Mutating a minibinder against an Alistipes protein

The target was a fibronectin type-III domain-containing protein from Alistipes.

Target sequence: MRRYLIYFPLLFLTVSCEIIEEDISGRAVTTIAPADDAEVPAGETLFRWRAVDRATGYELCVATEGRIVADTLLAADTLGLARSYGCRLRLEAGRYEWTVAAFNSGYETSSPALRLTVAEEPVPEEPEKSDNPESAEP

Starting binder sequence: SRERELFIASLRNFLESAEDKRLAIKYAKAMFKPFKAYMEENYSPQEVLRLKRDFAKLLKEIRKLIQ

The predicted pose of the binder on its target:
Amino acid sequence: MRRYLIYFPLLFLTVSCEIIEEDISGRAVTTIAPADDAEVPAGETLFRWRAVDRATGYELCVATEGRIVADTLLAADTLGLARSYGCRLRLEAGRYEWTVAAFNSGYETSSPALRLTVAEEPVPEEPEKSDNPESAEP
Amino acid sequence: SRERELFIASLRNFLESAEDKRLAIKYAKAMFKPFKAYMEENYSPQEVLRLKRDFAKLLKEIRKLIQ
């Protein structure tokens, strides 16, 4: 039947038309900041890592006690010129683990889990009393 | 999106049930290409990037079953 003949060419065409992505699964994802076991001030934290050749995107995952608190995707530079990528995240005070996975449409590689401590935000101080000796002093 | 999640779930079922995992991956890549094109026309670049991430993770999981 003609439909069976179509199956053979379709299977062959399917193999010929498949996405060809470079196997990046053996490449390292080298993180830049924060360092493993870093303590960082309250506010925004810059997460940064080196580009992985032939990656089309990256996933920054930040978790606390196994619960994901951030899952951020970044596209790779289409020209392939970027040497690193970064993402700023505001995190509450606490202890976190984070990873970066580099991927293309067929393969993925991930950094080790890195540890991070975000310090508590300082309590705003009340305005200081004047130090002027000519003013009333407490 | 729901469409992305359903497509990935369907591919997972197909890949997990196939006897020839290497051939099934080739079929999955062929099905992925037109679905990605559809999402590029109908969804944000961020959704397409998430599709690529989901597919890469799925294939990694299936490849572990080959070894």

All structures and binding changes here were computed, not measured.

The first round put isoleucine in place of Arg63, a residue in the binder's third helix that hydrogen-bonded to the backbone of target Gly106 and rested against Tyr107. Carrying this mutation, the binder formed a far weaker predicted interaction than the starting design did. The mutant could not be placed reliably on the target, so the lost hydrogen bond was only a possible cause. Arg63 stayed.

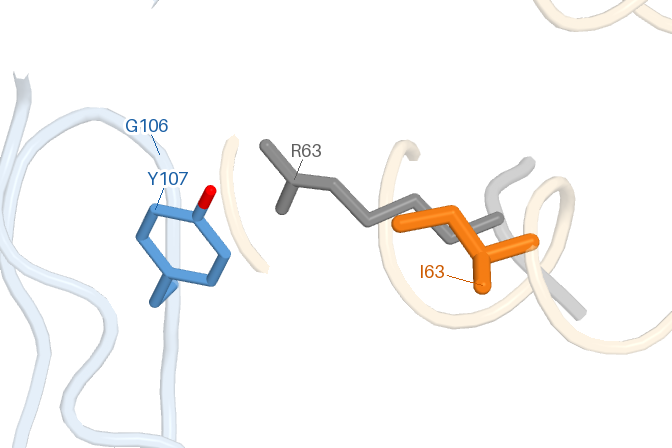
Isoleucine (orange) in place of binder Arg63 (gray), with target Gly106 and Tyr107 (blue). Each close-up shows one of several predicted models, with close polar atoms joined by dashes; a bond that most other predictions lack is treated as absent in the text.

Round two tried glutamate in place of Lys52, which lay against target Phe103 from the same helix. This variant gained predicted affinity and became the best design so far. Glu52 kept the Phe103 contact and hydrogen-bonded to target Thr56 and Ser105, whose hydroxyls probably suited a carboxylate. Elsewhere, binder Lys29 and Lys60 gained salt bridges to target Glu21 and Glu108, respectively.

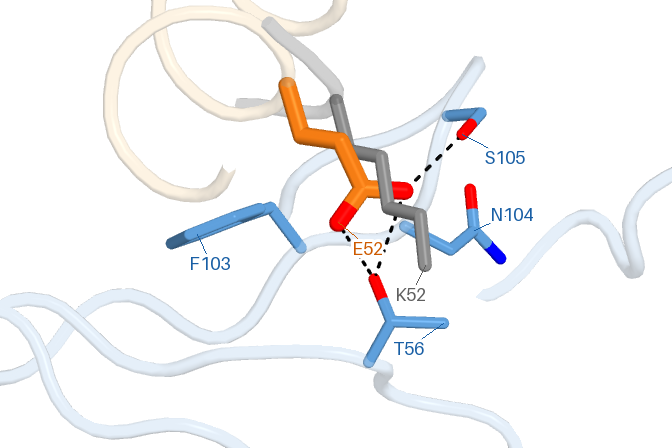
Glutamate in place of binder Lys52, with target Thr56, Phe103, Asn104 and Ser105.

Round three placed valine at the binder's Ala56, which touched target Tyr107. When valine went in, predicted affinity rose, and the mutation was carried forward with Glu52. Val56 reached target Phe103, Gly106, Tyr107 and Glu108, while binder Glu52 made further contacts with target Asn104 and Ser105. The larger nonpolar side chain likely filled space that alanine had left empty.

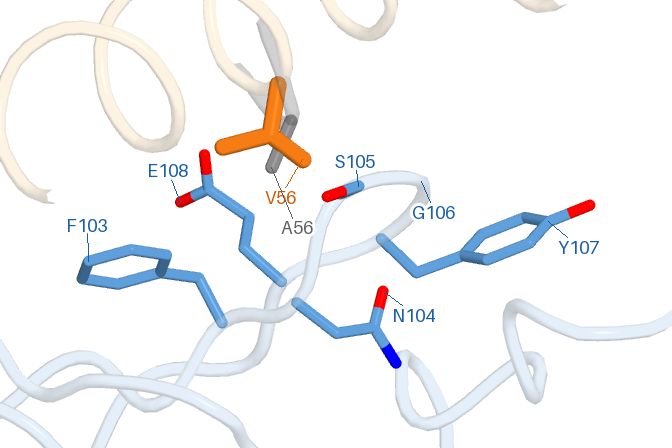
Valine in place of binder Ala56, with target residues Phe103 through Glu108.

Round four tested asparagine in place of Arg63, the binder's link to target Gly106 and Tyr107. With asparagine there, modelled binding was weaker than for the best design so far, and the mutation was dropped. Asn63 made no lasting contact with the target. Asparagine can donate hydrogen bonds, but it was probably too short to reach.

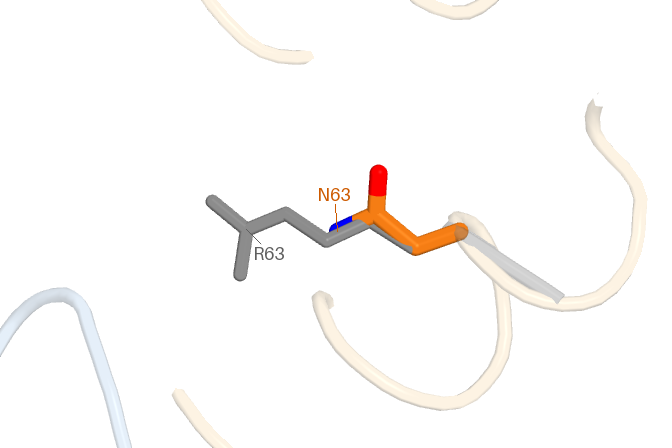
Asparagine in place of binder Arg63, with the earlier binder superimposed on the new pose.

In round five, arginine took the place of binder Gln46, which hydrogen-bonded to the backbone of target Leu73. Relative to the best design so far, this made an equivalent binder in the prediction, so Gln46 remained. Arg46 found no stable partner on the target, suggesting that the original hydrogen bond contributed little.

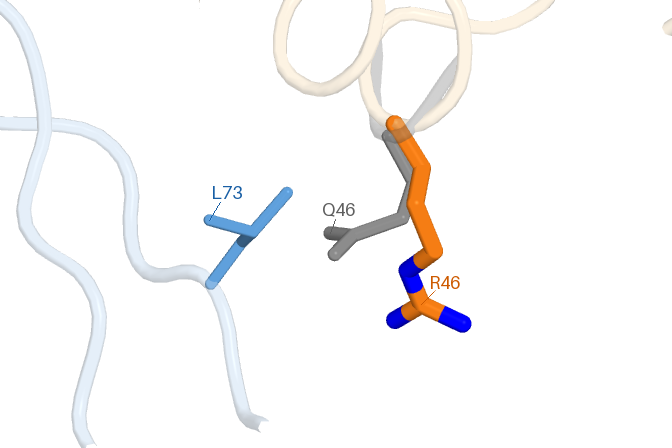
Arginine in place of binder Gln46, with target Leu73.

Round six put glutamate in place of binder Lys60, which lay against target Glu108 and formed a salt bridge with it. Carrying Glu60, the binder had a weaker computed interaction than the best design so far, and lysine was retained. The new side chain still touched Glu108, so repulsion between neighbouring negative charges was the likely cost.

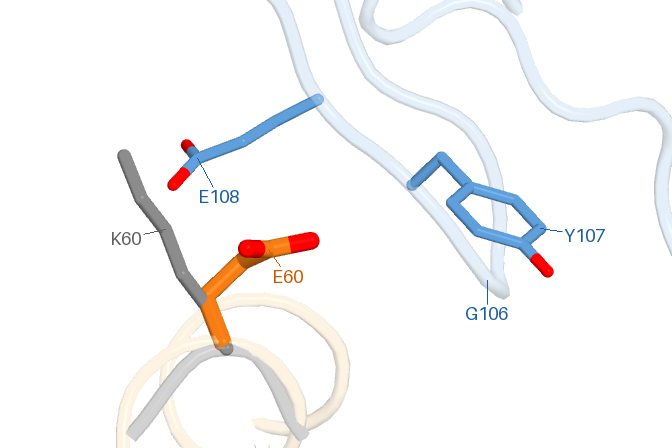
Glutamate in place of binder Lys60, with target Gly106, Tyr107 and Glu108.

Round seven tried isoleucine in place of binder Leu59, which sat against target Gly106. The variant lost predicted affinity and was set aside. Ile59 only grazed Gly106, and binder Glu52 lost a hydrogen bond to target Ser105. Leucine and isoleucine are the same size but branch differently, so shape appeared to matter here.

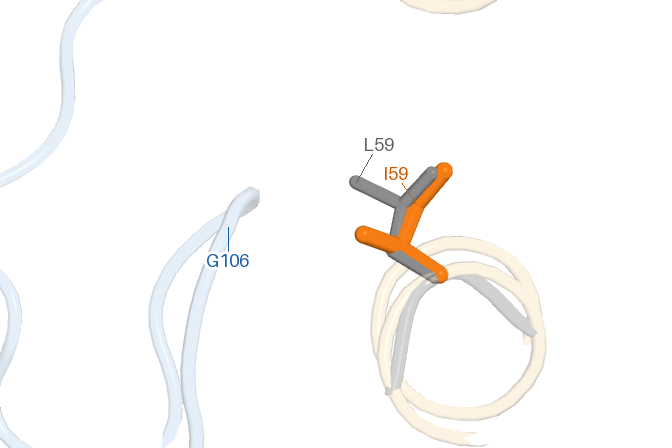
Isoleucine in place of binder Leu59, with target Gly106 and the earlier binder superimposed on the new pose.

Round eight introduced aspartate in place of Gln46, the binder's hydrogen-bonding partner for the backbone of target Leu73. When aspartate went in, predicted affinity held, and the best design so far was unchanged. Like arginine, it made no consistent target contact. Tolerance of either charge again suggested that this position mattered little.

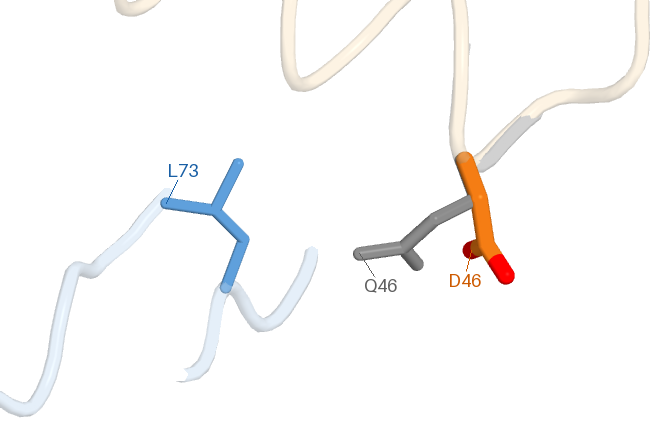
Aspartate in place of binder Gln46, with target Leu73.

Round nine put tyrosine in place of binder Arg63, which engaged the target's Gly106 backbone and Tyr107. With tyrosine there, predicted binding was far weaker than for the best design so far, so arginine stayed. Tyr63 did not settle against the target, and binder Leu59 lost contact with Gly106. The rigid ring may have disturbed nearby packing as well as failing to replace the hydrogen bond.

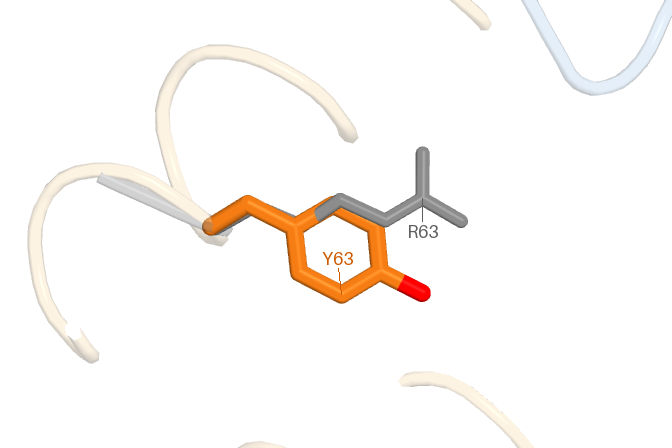
Tyrosine in place of binder Arg63, with the earlier binder superimposed on the new pose.

Round ten tested leucine in place of Arg50, a third-helix residue that leaned on target Leu73. Relative to the best design so far, the mutation made a poorer predicted binder and was not kept. Leu50 still touched Leu73, although binder Leu59 parted from target Gly106. One plausible cost was the removal of a positive charge near the target's acidic Glu59 and Asp71.

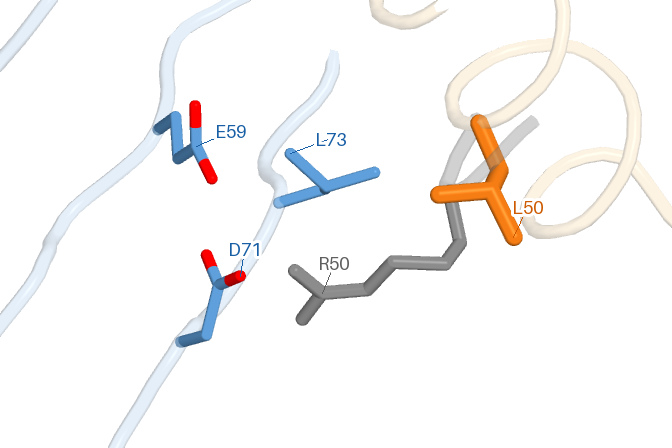
Leucine in place of binder Arg50, with target Glu59, Asp71 and Leu73.

Round eleven tried isoleucine in place of the same Arg50, beside target Leu73. Carrying Ile50, the binder formed a weaker modelled interaction than the best design so far, and Arg50 remained. Packing against Leu73 persisted, but binder Gln46 lost its hydrogen bond there. Since that bond had seemed dispensable, the missing charge offered a better explanation for both mutations at position 50.

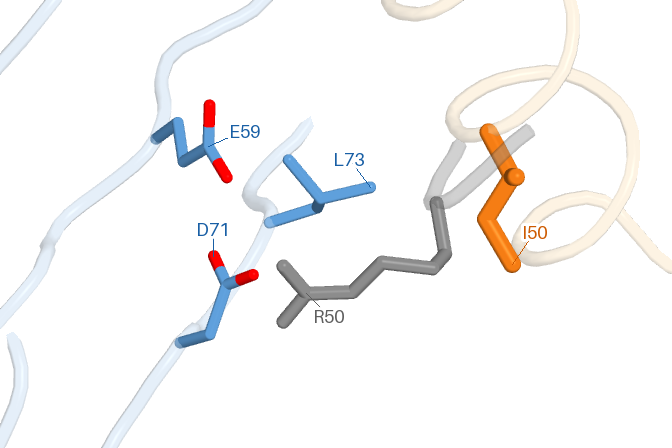
Isoleucine in place of binder Arg50, with target Glu59, Asp71 and Leu73.

Round twelve put methionine in place of binder Lys60, the salt-bridge partner of target Glu108. This variant kept about the same predicted affinity and was not adopted. Met60 lay against target Tyr107 and Glu108. Either the salt bridge was worth little or the new packing made up for it; in both cases, the earlier result with glutamate pointed toward repulsion.

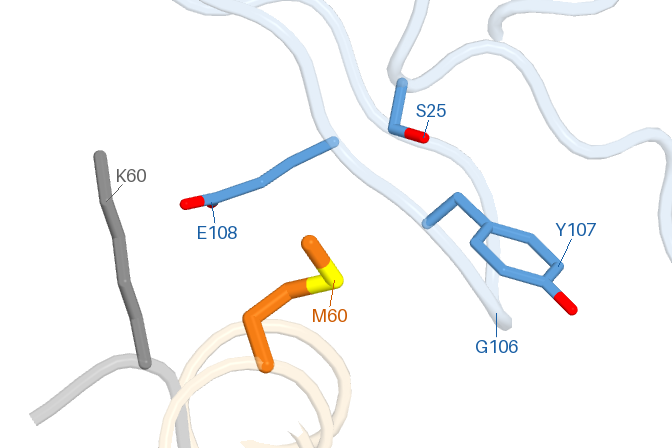
Methionine in place of binder Lys60, with target Ser25, Gly106, Tyr107 and Glu108.

In round thirteen, phenylalanine took the place of binder Arg63, which contacted target Gly106 and Tyr107. When it went in, predicted affinity fell sharply, and the mutation was discarded. Phe63 had no persistent target contact, and binder Leu59 again came away from Gly106. An aromatic ring was apparently no substitute for arginine's long, flexible hydrogen-bond donor.

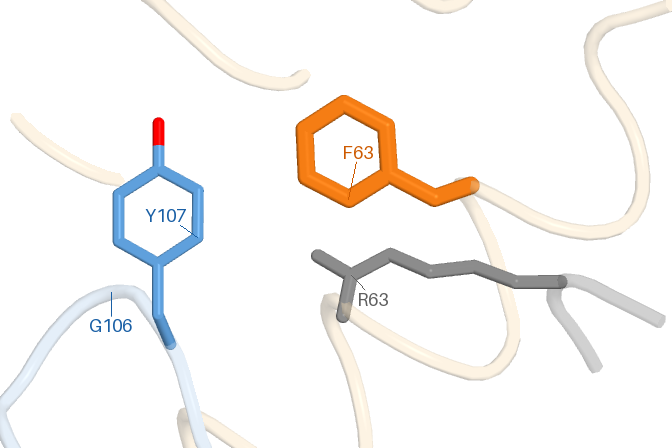
Phenylalanine in place of binder Arg63, with target Gly106 and Tyr107.

Round fourteen tried lysine in place of Glu19, a binder loop residue with no regular contact with the target. With lysine there, computed binding was stronger than for the best design so far, and it joined Glu52 and Val56. Lys19 made no regular contact either, and binder Phe32 stopped touching target Ser105, so the contacts did not explain the gain. Longer-range attraction to this acid-rich target was one possibility.

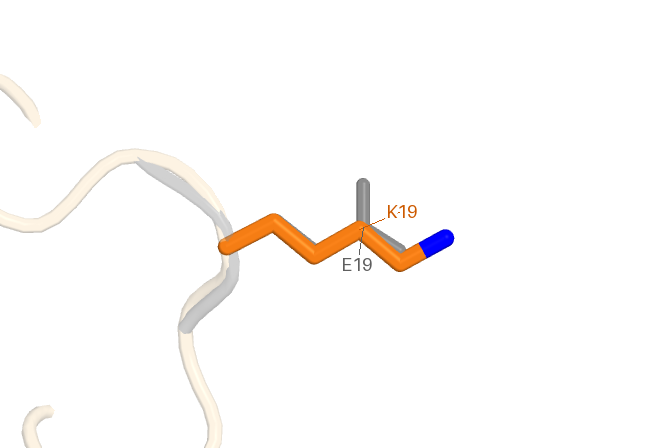
Lysine in place of binder Glu19, with the earlier binder superimposed on the new pose.

Round fifteen put asparagine in place of binder Val56, which by then nestled among target Phe103, Ser105, Gly106 and Tyr107. Relative to the best design so far, this made a far poorer predicted binder, so valine stayed. Asn56 kept most of those contacts and even hydrogen-bonded to the backbone of target Asn104, while binder Arg50 lost a salt bridge to target Asp71. Burying a polar amide probably cost more than the new bond repaid.

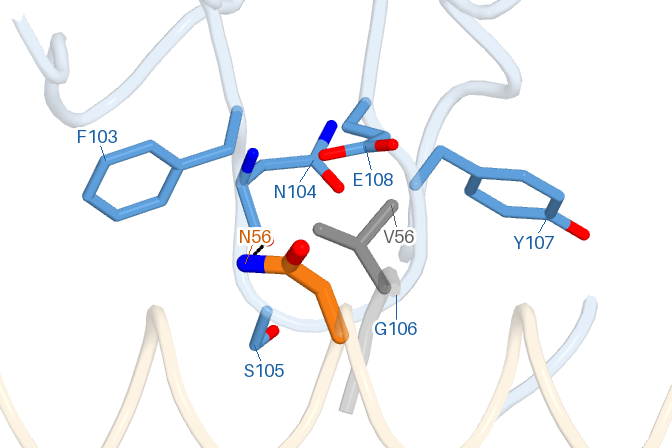
Asparagine in place of binder Val56, with target residues Phe103 through Glu108.

Round sixteen tested tyrosine in place of binder Leu59, which rested on target Gly106. Carrying Tyr59, the binder formed a far weaker predicted interaction than the best design so far, and leucine was retained. The tyrosine still touched Gly106, but binder Arg63 lost its hydrogen bond to that residue's backbone. The bulkier ring may have crowded it out.

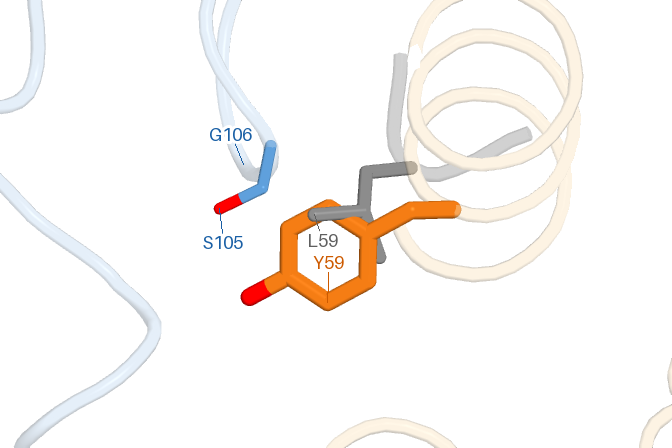
Tyrosine in place of binder Leu59, with target Ser105 and Gly106.

The best design overall carried lysine in place of Glu19, glutamate in place of Lys52 and valine in place of Ala56. It was predicted to bind far better than the starting design, and its interface was modelled with confidence.

Final binder sequence: SRERELFIASLRNFLESAKDKRLAIKYAKAMFKPFKAYMEENYSPQEVLRLERDFVKLLKEIRKLIQ

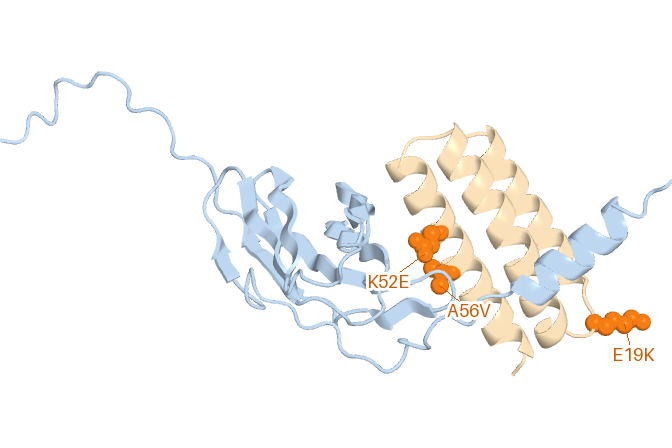
The final complex, with the target pale blue, the binder pale orange and the mutated side chains as orange spheres.

The predictions favored a binder whose third helix fitted closely against the target stretch from Phe103 to Glu108. That meant glutamate at binder position 52 to accept hydrogen bonds from target Thr56 and Ser105, a compact nonpolar valine at 56, leucine at 59 against target Gly106, and arginine at 63 to reach that glycine's backbone. They also favored arginine at 50, which in the final model paired with target Glu59 and Asp71, and lysine over glutamate at loop position 19. Binder Leu49 covered a hydrophobic patch around target Leu73 and Phe103, and binder Arg53 and Lys57 formed salt bridges with target Glu59, though none of these positions was mutated.

Binder position 46 tolerated either charge, and position 60 accepted lysine or methionine. The predictions argued against a negative charge at 60, a polar amide at 56, nonpolar replacements at 50, a differently branched or bulkier side chain at 59, and every replacement tried for Arg63.